Engineer: The target is a STAS domain-containing protein from Nitrospirota, possibly just one domain of it: MLKITKLEETQSTVVLKLEGKVTDQWAALLEGECRAFLRHGKRLLLDCAAVSFLDARAVEVLRNLPLHEVTLIGAPDFVTELLQTGGRS

The starting design is a 91-residue minibinder: MSDEELAKIPRGSLAAEVVNFILIPEIALDIAAERLKQELRRRLGSEGARELVAMIDEFVERSIRELRRFRRRLLARVARAERRARRRGGQ

Predicted structure:
């Protein structure tokens, strides 16, 4: 189960804290929330310190978010490694 | 460089590292500036803070413009350096 908390919002930036496991329908929920903010011209900072698991769908969602508008903070090593190695071979 | 071109940069590339290098300070500056403006309004009132808030807004706008200008230049230089490295390795 994924919990998404909006920690802060400015005119240009939204900070979201992600907690738990990002799988299946929760990966789709995360994508929808992120895309909605991006459509409103916001940049995203995703606090991933409490993320415990990412499935392949979640990795793909995070990798496909525009890297000039979305950044991650606090990501545990397993998250960083999945995002760095989840692309083409 | 357009938003469409930036969105096509592959993850794991040097270009992607440059983009992230620039995005982090953009976000940090925006958040820090908002917090300072809110504190100024709290302590001085909206009218008392007005000129200081405008000063901060101008600085943030200039700073983001400069960060993005540098991003463009650095992306171009990285691309050139990568081409040169390939030519040496290919000869």
């Amino acid at each position: 189960m994924l919990k998404i908390t909006k920690l802060e919002e400015t005119q240009s930036t939204v900070v979201l804290k992600l907690e738990g496991k990002v799988t299946d329908q929760w990966a789709a929920l995360l994508e929808g929330e992120c895309r909605a903010f991006l459509r409103h011209g916001k940049r995203l900072l995703l606090d991933c310190a409490a993320v415990s698991f990412l499935d392949a769908r979640a990795v793909e969602v995070l990798r496909n978010l525009p890297l000039h508008e979305v950044t991650l903070i606090g990501a545990p090593d397993f998250v960083t490694e999945l995002l760095q190695t989840g692309g083409r071979s | 460089m357009s938003d469409e071109e930036l969105a096509k940069i592959p993850r794991g590339s040097l270009a992607a590292e440059v983009v992230n290098f620039i995005l982090i300070p953009e976000i940090a500056l925006d958040i820090a500036a908002e917090r300072l403006k809110q504190e100024l309004r709290r302590r001085l009132g909206s009218e008392g803070a007005r000129e200081l808030v405008a000063m901060i807004d101008e600085f943030v706008e200039r700073s983001i413009r400069e960060l993005r200008r540098f991003r463009r230049r650095l992306l171009a230089r990285v691309a050139r350096a990568e081409r040169r490295a390939r030519r040496r390795g290919g000869q």

Where do they meet?

Analyst: The binder's second helix lies across target strand residues, including R43, L45 and T71, and reaches target E8 and T10. Its first helix and the following loop meet the target's stretch from L62 to H68. Every structure, gain and loss here is a computational estimate, not a measurement.

Engineer: What does L23K/I31V do in the binder's second helix?

Analyst: It is predicted to destabilize the complex greatly. Binder L23 rests against target H68 through T71, and binder I31 against target T13. The variant has no reliable pose. Burying a charged lysine may be costly, but the two substitutions aren't separated.

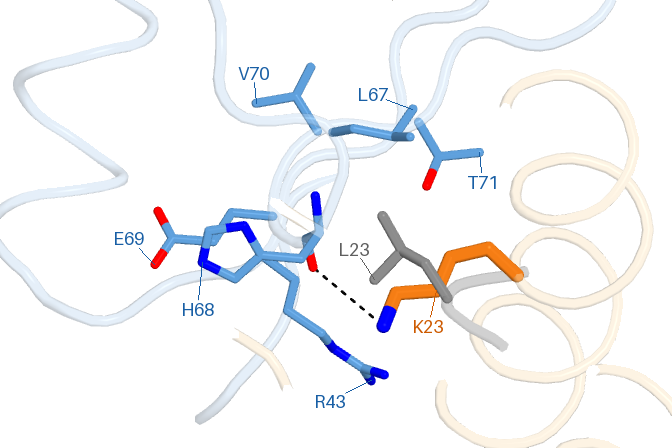
L23K, with the old side chain gray, the new one orange, and target residues including H68, V70 and T71 blue. These views use one predicted model apiece and draw its polar contacts as dashes; a bond that most other predictions lack is treated as absent in the text.

Engineer: And R11K/L23F, in the binder's loop and second helix?

Analyst: That is inferior to the start by the score. Binder R11 hydrogen-bonds to the backbone of target L62, R63 and L65. Lysine keeps the charge but may not reproduce arginine's spread of bonds. The variant's placement is uncertain, and the bulkier F23 could also contribute.

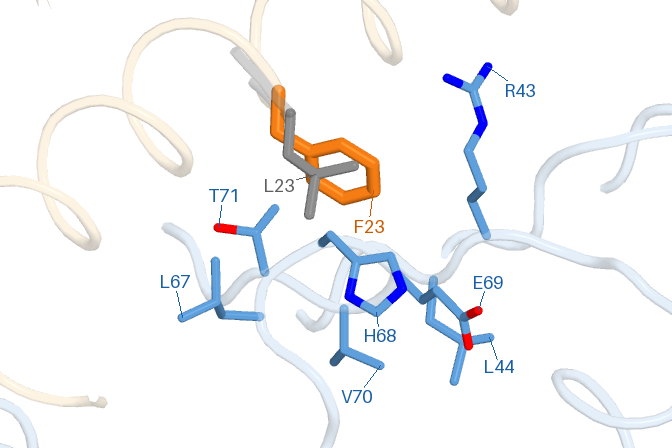
L23F beside target R43, E69, V70 and T71.

Engineer: How about L6I/A7V/D30L, spanning the first two helices?

Analyst: A large predicted loss. Binder L6 leans on target H68, which binder A7 only grazes, while binder D30 hydrogen-bonds to target T10 and T13. A leucine side chain cannot make those bonds, though without a dependable pose the cause stays open.

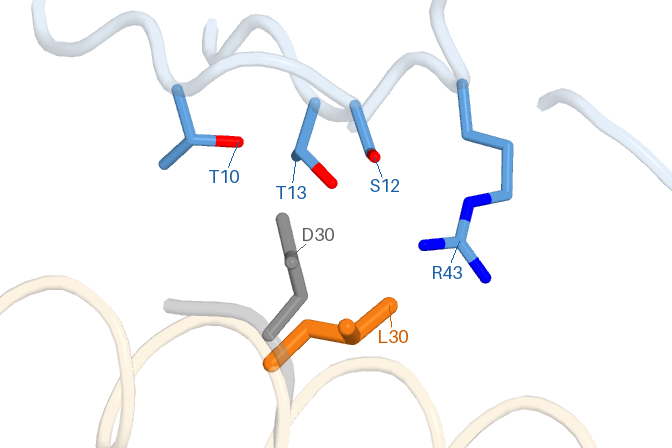
D30L, laid onto the earlier design's pose, near target T10, S12 and T13.

Engineer: What about A7D alone, in the first helix?

Analyst: It is predicted to stabilize the complex and becomes the running best. Where alanine hardly reached, aspartate contacts target P66 and H68, hydrogen-bonding to the backbone of L67 and H68 and to the histidine itself. Its carboxylate probably suits this loop's backbone NH groups. Binder R11 also gains a bond to the backbone of target V70.

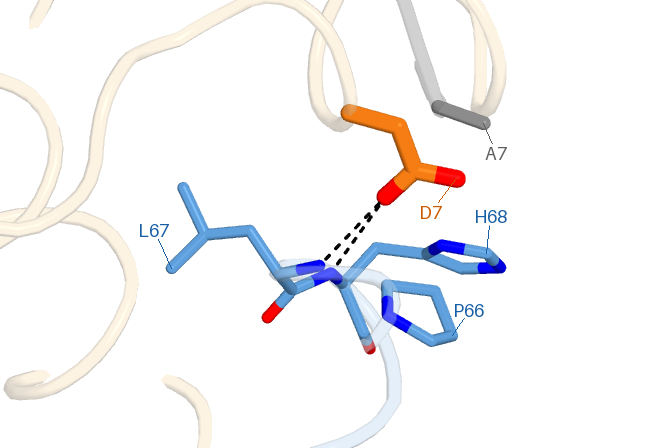
A7D beside target P66, L67 and H68.

Engineer: How does I9M/R11E fare in the binder's loop?

Analyst: It is computed to be strongly unfavorable. Both original residues touch target L67, and R11 bonds to several target backbone carbonyls. Glutamate cannot donate those bonds, which may explain why no convincing pose emerges, although M9 could share the blame.

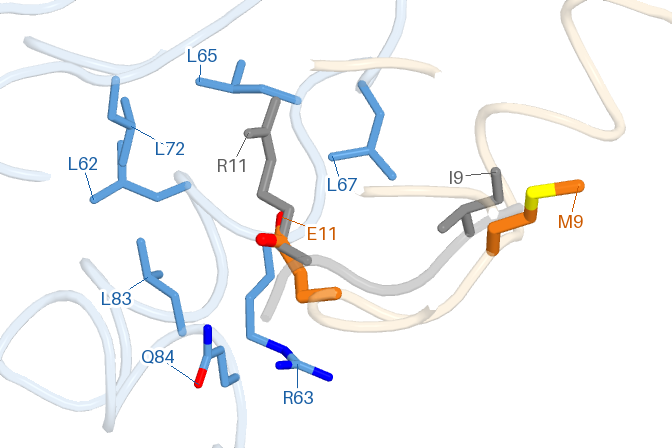
I9M/R11E near target L62, R63, L65 and L67.

Engineer: What happens with L23F/E26M in the second helix?

Analyst: There is a predicted loss. Phenylalanine keeps leucine's contacts with target E69, V70 and T71 and adds target R43. Methionine gives up E26's salt bridge to that arginine and finds no steady partner. Binder D30 picks up a bridge instead, apparently without compensating for the pair.

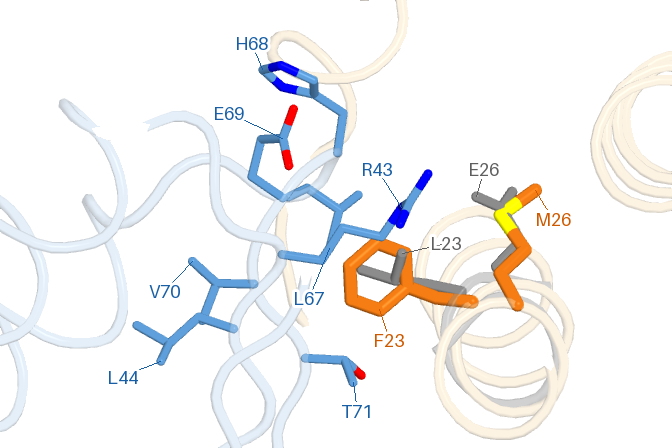
L23F/E26M near target R43, E69, V70 and T71.

Engineer: And I24T/A28R, along the same helix?

Analyst: This variant is superior by the score, so both substitutions join A7D in the running best. Threonine turns a packing contact with target T71 into a hydrogen bond and still touches target I73. Arginine reaches target L45, where alanine had no lasting contact. Either could help, the hydroxyl by matching a polar neighbor or the long side chain by covering a hydrophobic one.

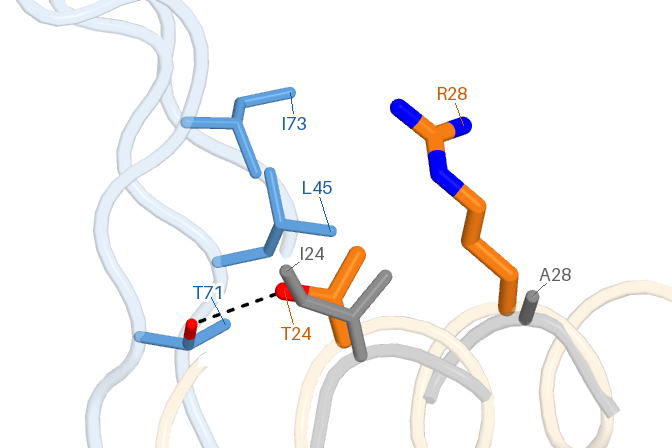
I24T/A28R with target L45, T71 and I73.

Engineer: What does L6I/G12T do, in the first helix and loop?

Analyst: It is predicted to destabilize the complex. Isoleucine keeps target H68 and adds L67, and threonine meets target Q84, which glycine only brushed. However, binder R11 and N20 lose backbone hydrogen bonds to target R63 and T71, respectively, and binder T24 leaves target I73. The new contacts may come at the price of a shifted fit.

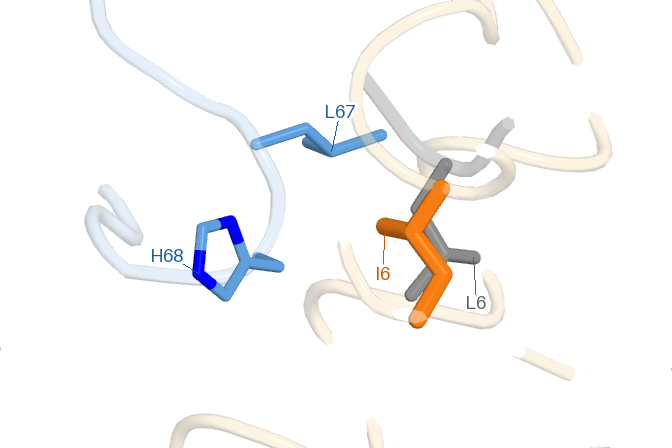
L6I beside target L67 and H68.

Engineer: How about R11M/I27E, in the loop and second helix?

Analyst: Far inferior by the score, with no trustworthy pose. Methionine lacks arginine's hydrogen-bond donors. Binder I27 nestles among target T13, R43, L44 and L45, where glutamate would probably bury a charge. Either change could be responsible.

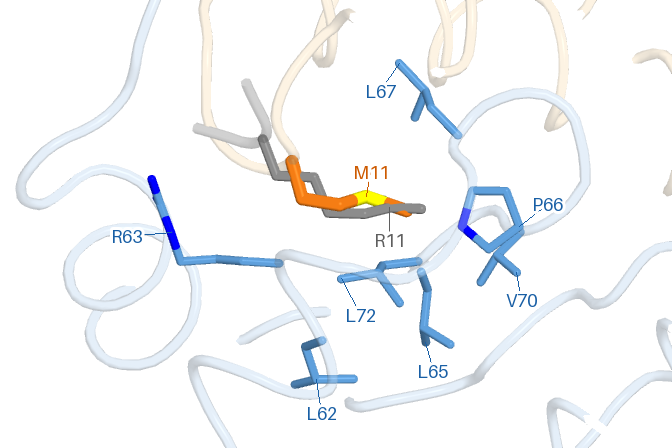
R11M among target L62, R63, L65, P66 and V70.

Engineer: What comes of G12T/A15L/I31V in those same segments?

Analyst: It is computed to be unfavorable. Binder T12 again meets target Q84, position 15 still has no steady contact, and V31 touches target E8 as isoleucine did. Binder D30 gains hydrogen bonds to target T10 and T13, but the backbone bonds from binder R11 and N20 disappear again, hinting at a disturbance from the shared G12T.

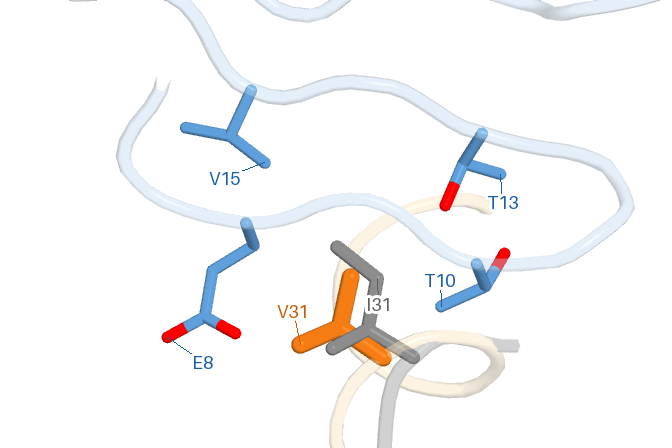
I31V near target E8, T10, T13 and V15.

Engineer: And G12T/I22T/I31V?

Analyst: The predicted loss is large, and the binder cannot be placed reliably. Binder I22, in the second helix, has no persistent target contact, so contacts don't explain the size of the drop. Threonine might support the binder's own fold less well.

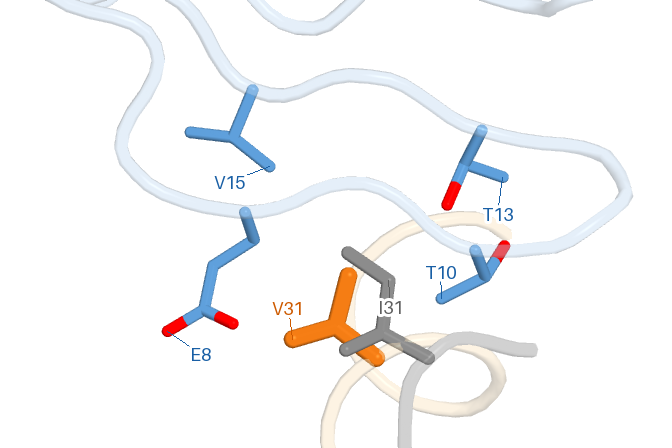
I31V with target E8, T10, T13 and V15.

Engineer: What if G12T comes with a first-helix substitution, as K8R/G12T?

Analyst: That is predicted to destabilize the complex severely. Neither lysine nor arginine at position 8 holds a target contact. Binder T12 reaches target Q84, while the same R11 and N20 backbone bonds vanish, along with T24's contact with target I73. The loop may need glycine's flexibility, although G12T never appears alone.

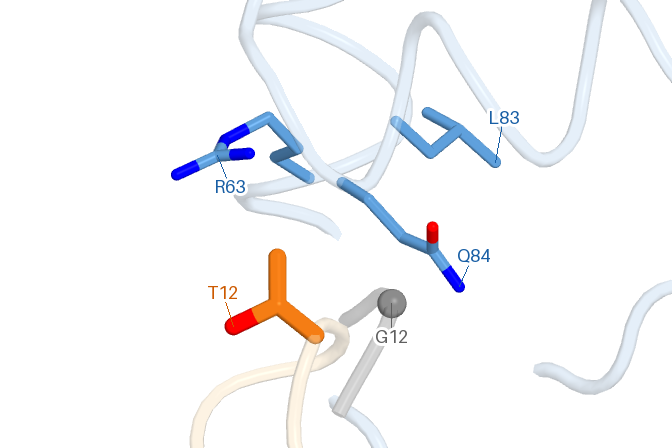
G12T near target R63, L83 and Q84.

Engineer: How does D7I/N20T fare, across the first two helices?

Analyst: It is computed to be highly unfavorable, without a credible pose. Isoleucine cannot reproduce D7's hydrogen bonds to target L67 and H68. Threonine is shorter than asparagine and may miss N20's side-chain bond to target T71. Two polar attachments are probably weakened together.

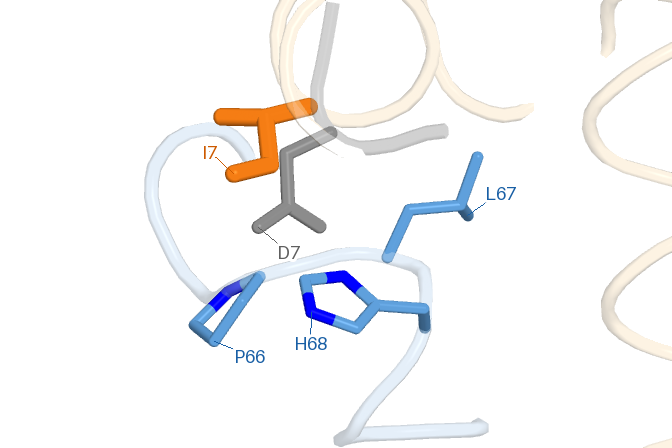
D7I beside target P66, L67 and H68.

Engineer: What about A16G/P25L/I31V, all in the second helix?

Analyst: A predicted gain, and all three enter the running best. Glycine retains little of alanine's contact with target L67, position 25 has no steady contact either way, and valine keeps target E8. Binder R11 even loses its contacts with target R63 and P66, so the interface doesn't explain the result. Replacing proline may regularize the helix, but that substitution isn't isolated.

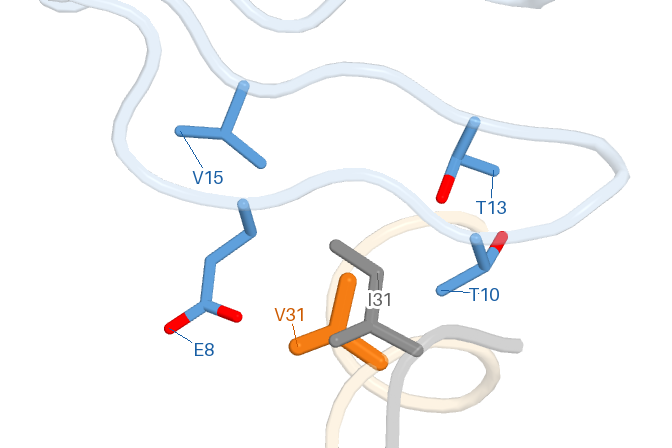
I31V alongside target E8, T10, T13 and V15.

Engineer: And D7M/R35K, in the first and second helices?

Analyst: It is inferior to the running best by the score. Methionine still touches target H68 but loses target P66 and all of aspartate's hydrogen bonds. Lysine preserves R35's salt bridge to target E8, making position 7 the likelier cause.

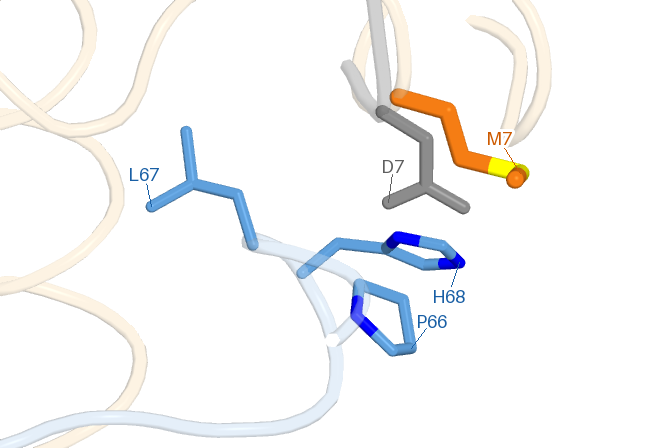
D7M near target P66, L67 and H68.

Engineer: What does R11L do by itself in the loop?

Analyst: It brings a large predicted loss. Arginine bonds to the backbone of target L62, L65 and V70 while lying against L67 and L72. Leucine trades all of that for contact with target R63 and L83, and binder N20 loses its bond to the backbone of target L72. Hydrophobic contact alone seems a poor substitute here.

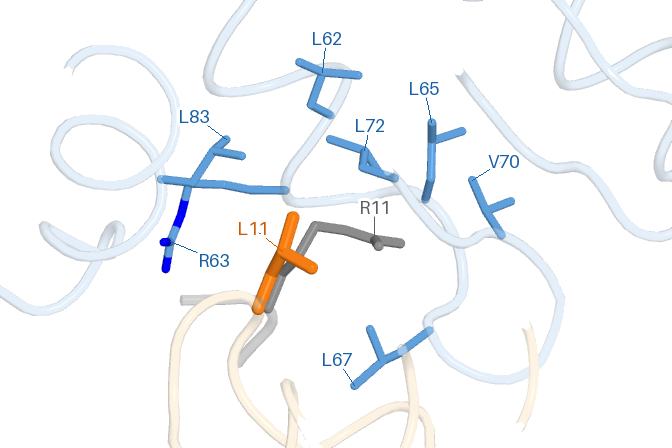
R11L among target L62, R63, L65, V70 and L83.

Engineer: And R11W?

Analyst: It is computed to be unfavorable, though less so than leucine. Tryptophan keeps the backbone bonds to target L62 and L65 and lies against R63, L67, V70 and L72, but loses the bond to V70. Binder D7 also loses its bonds to the target backbone. The indole NH probably replaces part of arginine's role, while the ring's bulk may displace neighbors.

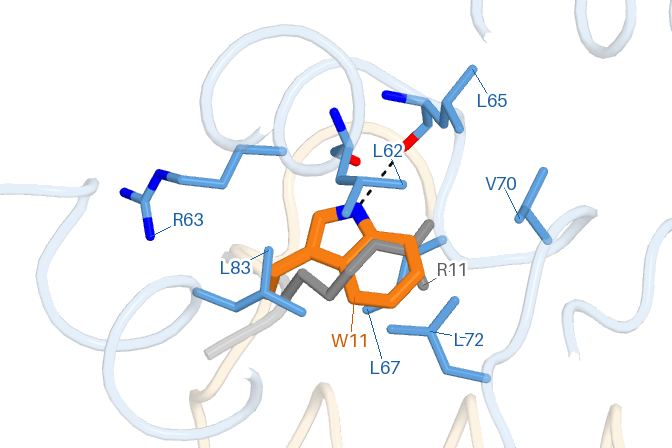
R11W among target L62, L65, L67, V70 and L72.

Engineer: How about R11A/N20D/R35K, in the loop and second helix?

Analyst: It is far inferior by the score. Alanine gives up arginine's network and merely grazes target L67. Binder D20 keeps a hydrogen bond to target T71 but loses the one to the target's L72 backbone, perhaps for lack of asparagine's donor group. Binder K35 still pairs with target E8, while binder D7 again loses its bonds to the target backbone. The individual costs can't be separated.

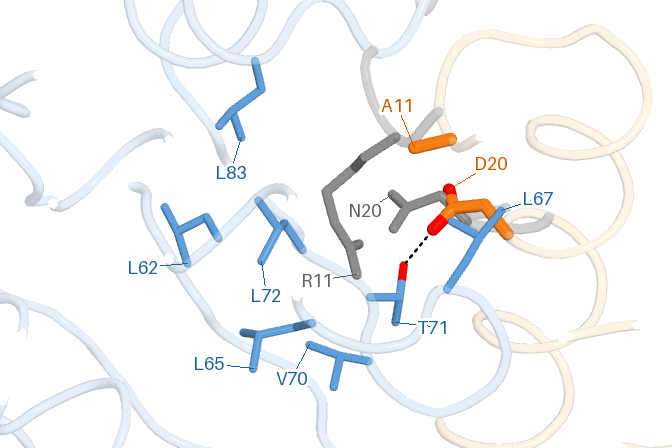
R11A/N20D near target L67, V70, T71 and L72.

Engineer: Which design is best overall?

Analyst: The one carrying A7D/A16G/I24T/P25L/A28R/I31V, which is far superior to the start by the score and has a confidently predicted interface: MSDEELDKIPRGSLAGEVVNFILTLEIRLDVAAERLKQELRRRLGSEGARELVAMIDEFVERSIRELRRFRRRLLARVARAERRARRRGGQ

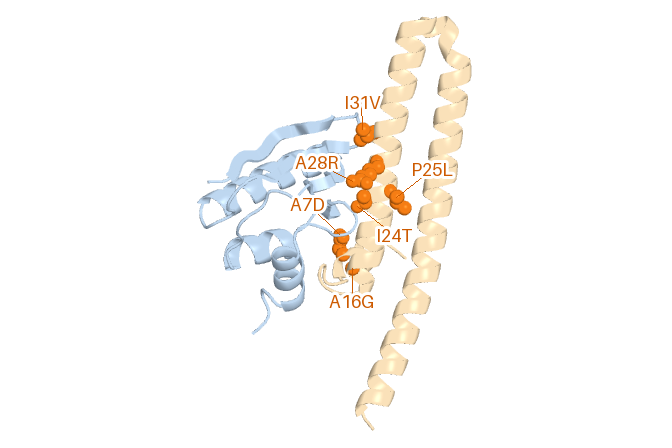
The whole final complex, with the target pale blue, the binder pale orange, and side chains that differ from the start as orange spheres.

Engineer: What does this target want from a binder?

Analyst: The predictions favor side chains that hydrogen-bond to its backbone: aspartate at binder position 7 for target L67 and H68, arginine at 11 for target L62, L65 and V70, and asparagine at 20 for target L72 and the neighboring T71. Positions 7 and 11 have the clearest support, from single substitutions.

Along the second helix, they favor hydrophobic L23 and I27 against the target's strands, with small, polar T24 beside target T71. Binder E26 and R35 supply opposite charges for target R43 and E8, and binder D30 bonds to the target's T10 to T13 loop. These preferences rest on combined substitutions and are less certain, as are keeping G12 and replacing P25.

The predictions disfavor replacing binder R11, putting hydrophobic residues at 7, or introducing charge at 23 or 27. They also caution against extra packing that costs existing hydrogen bonds.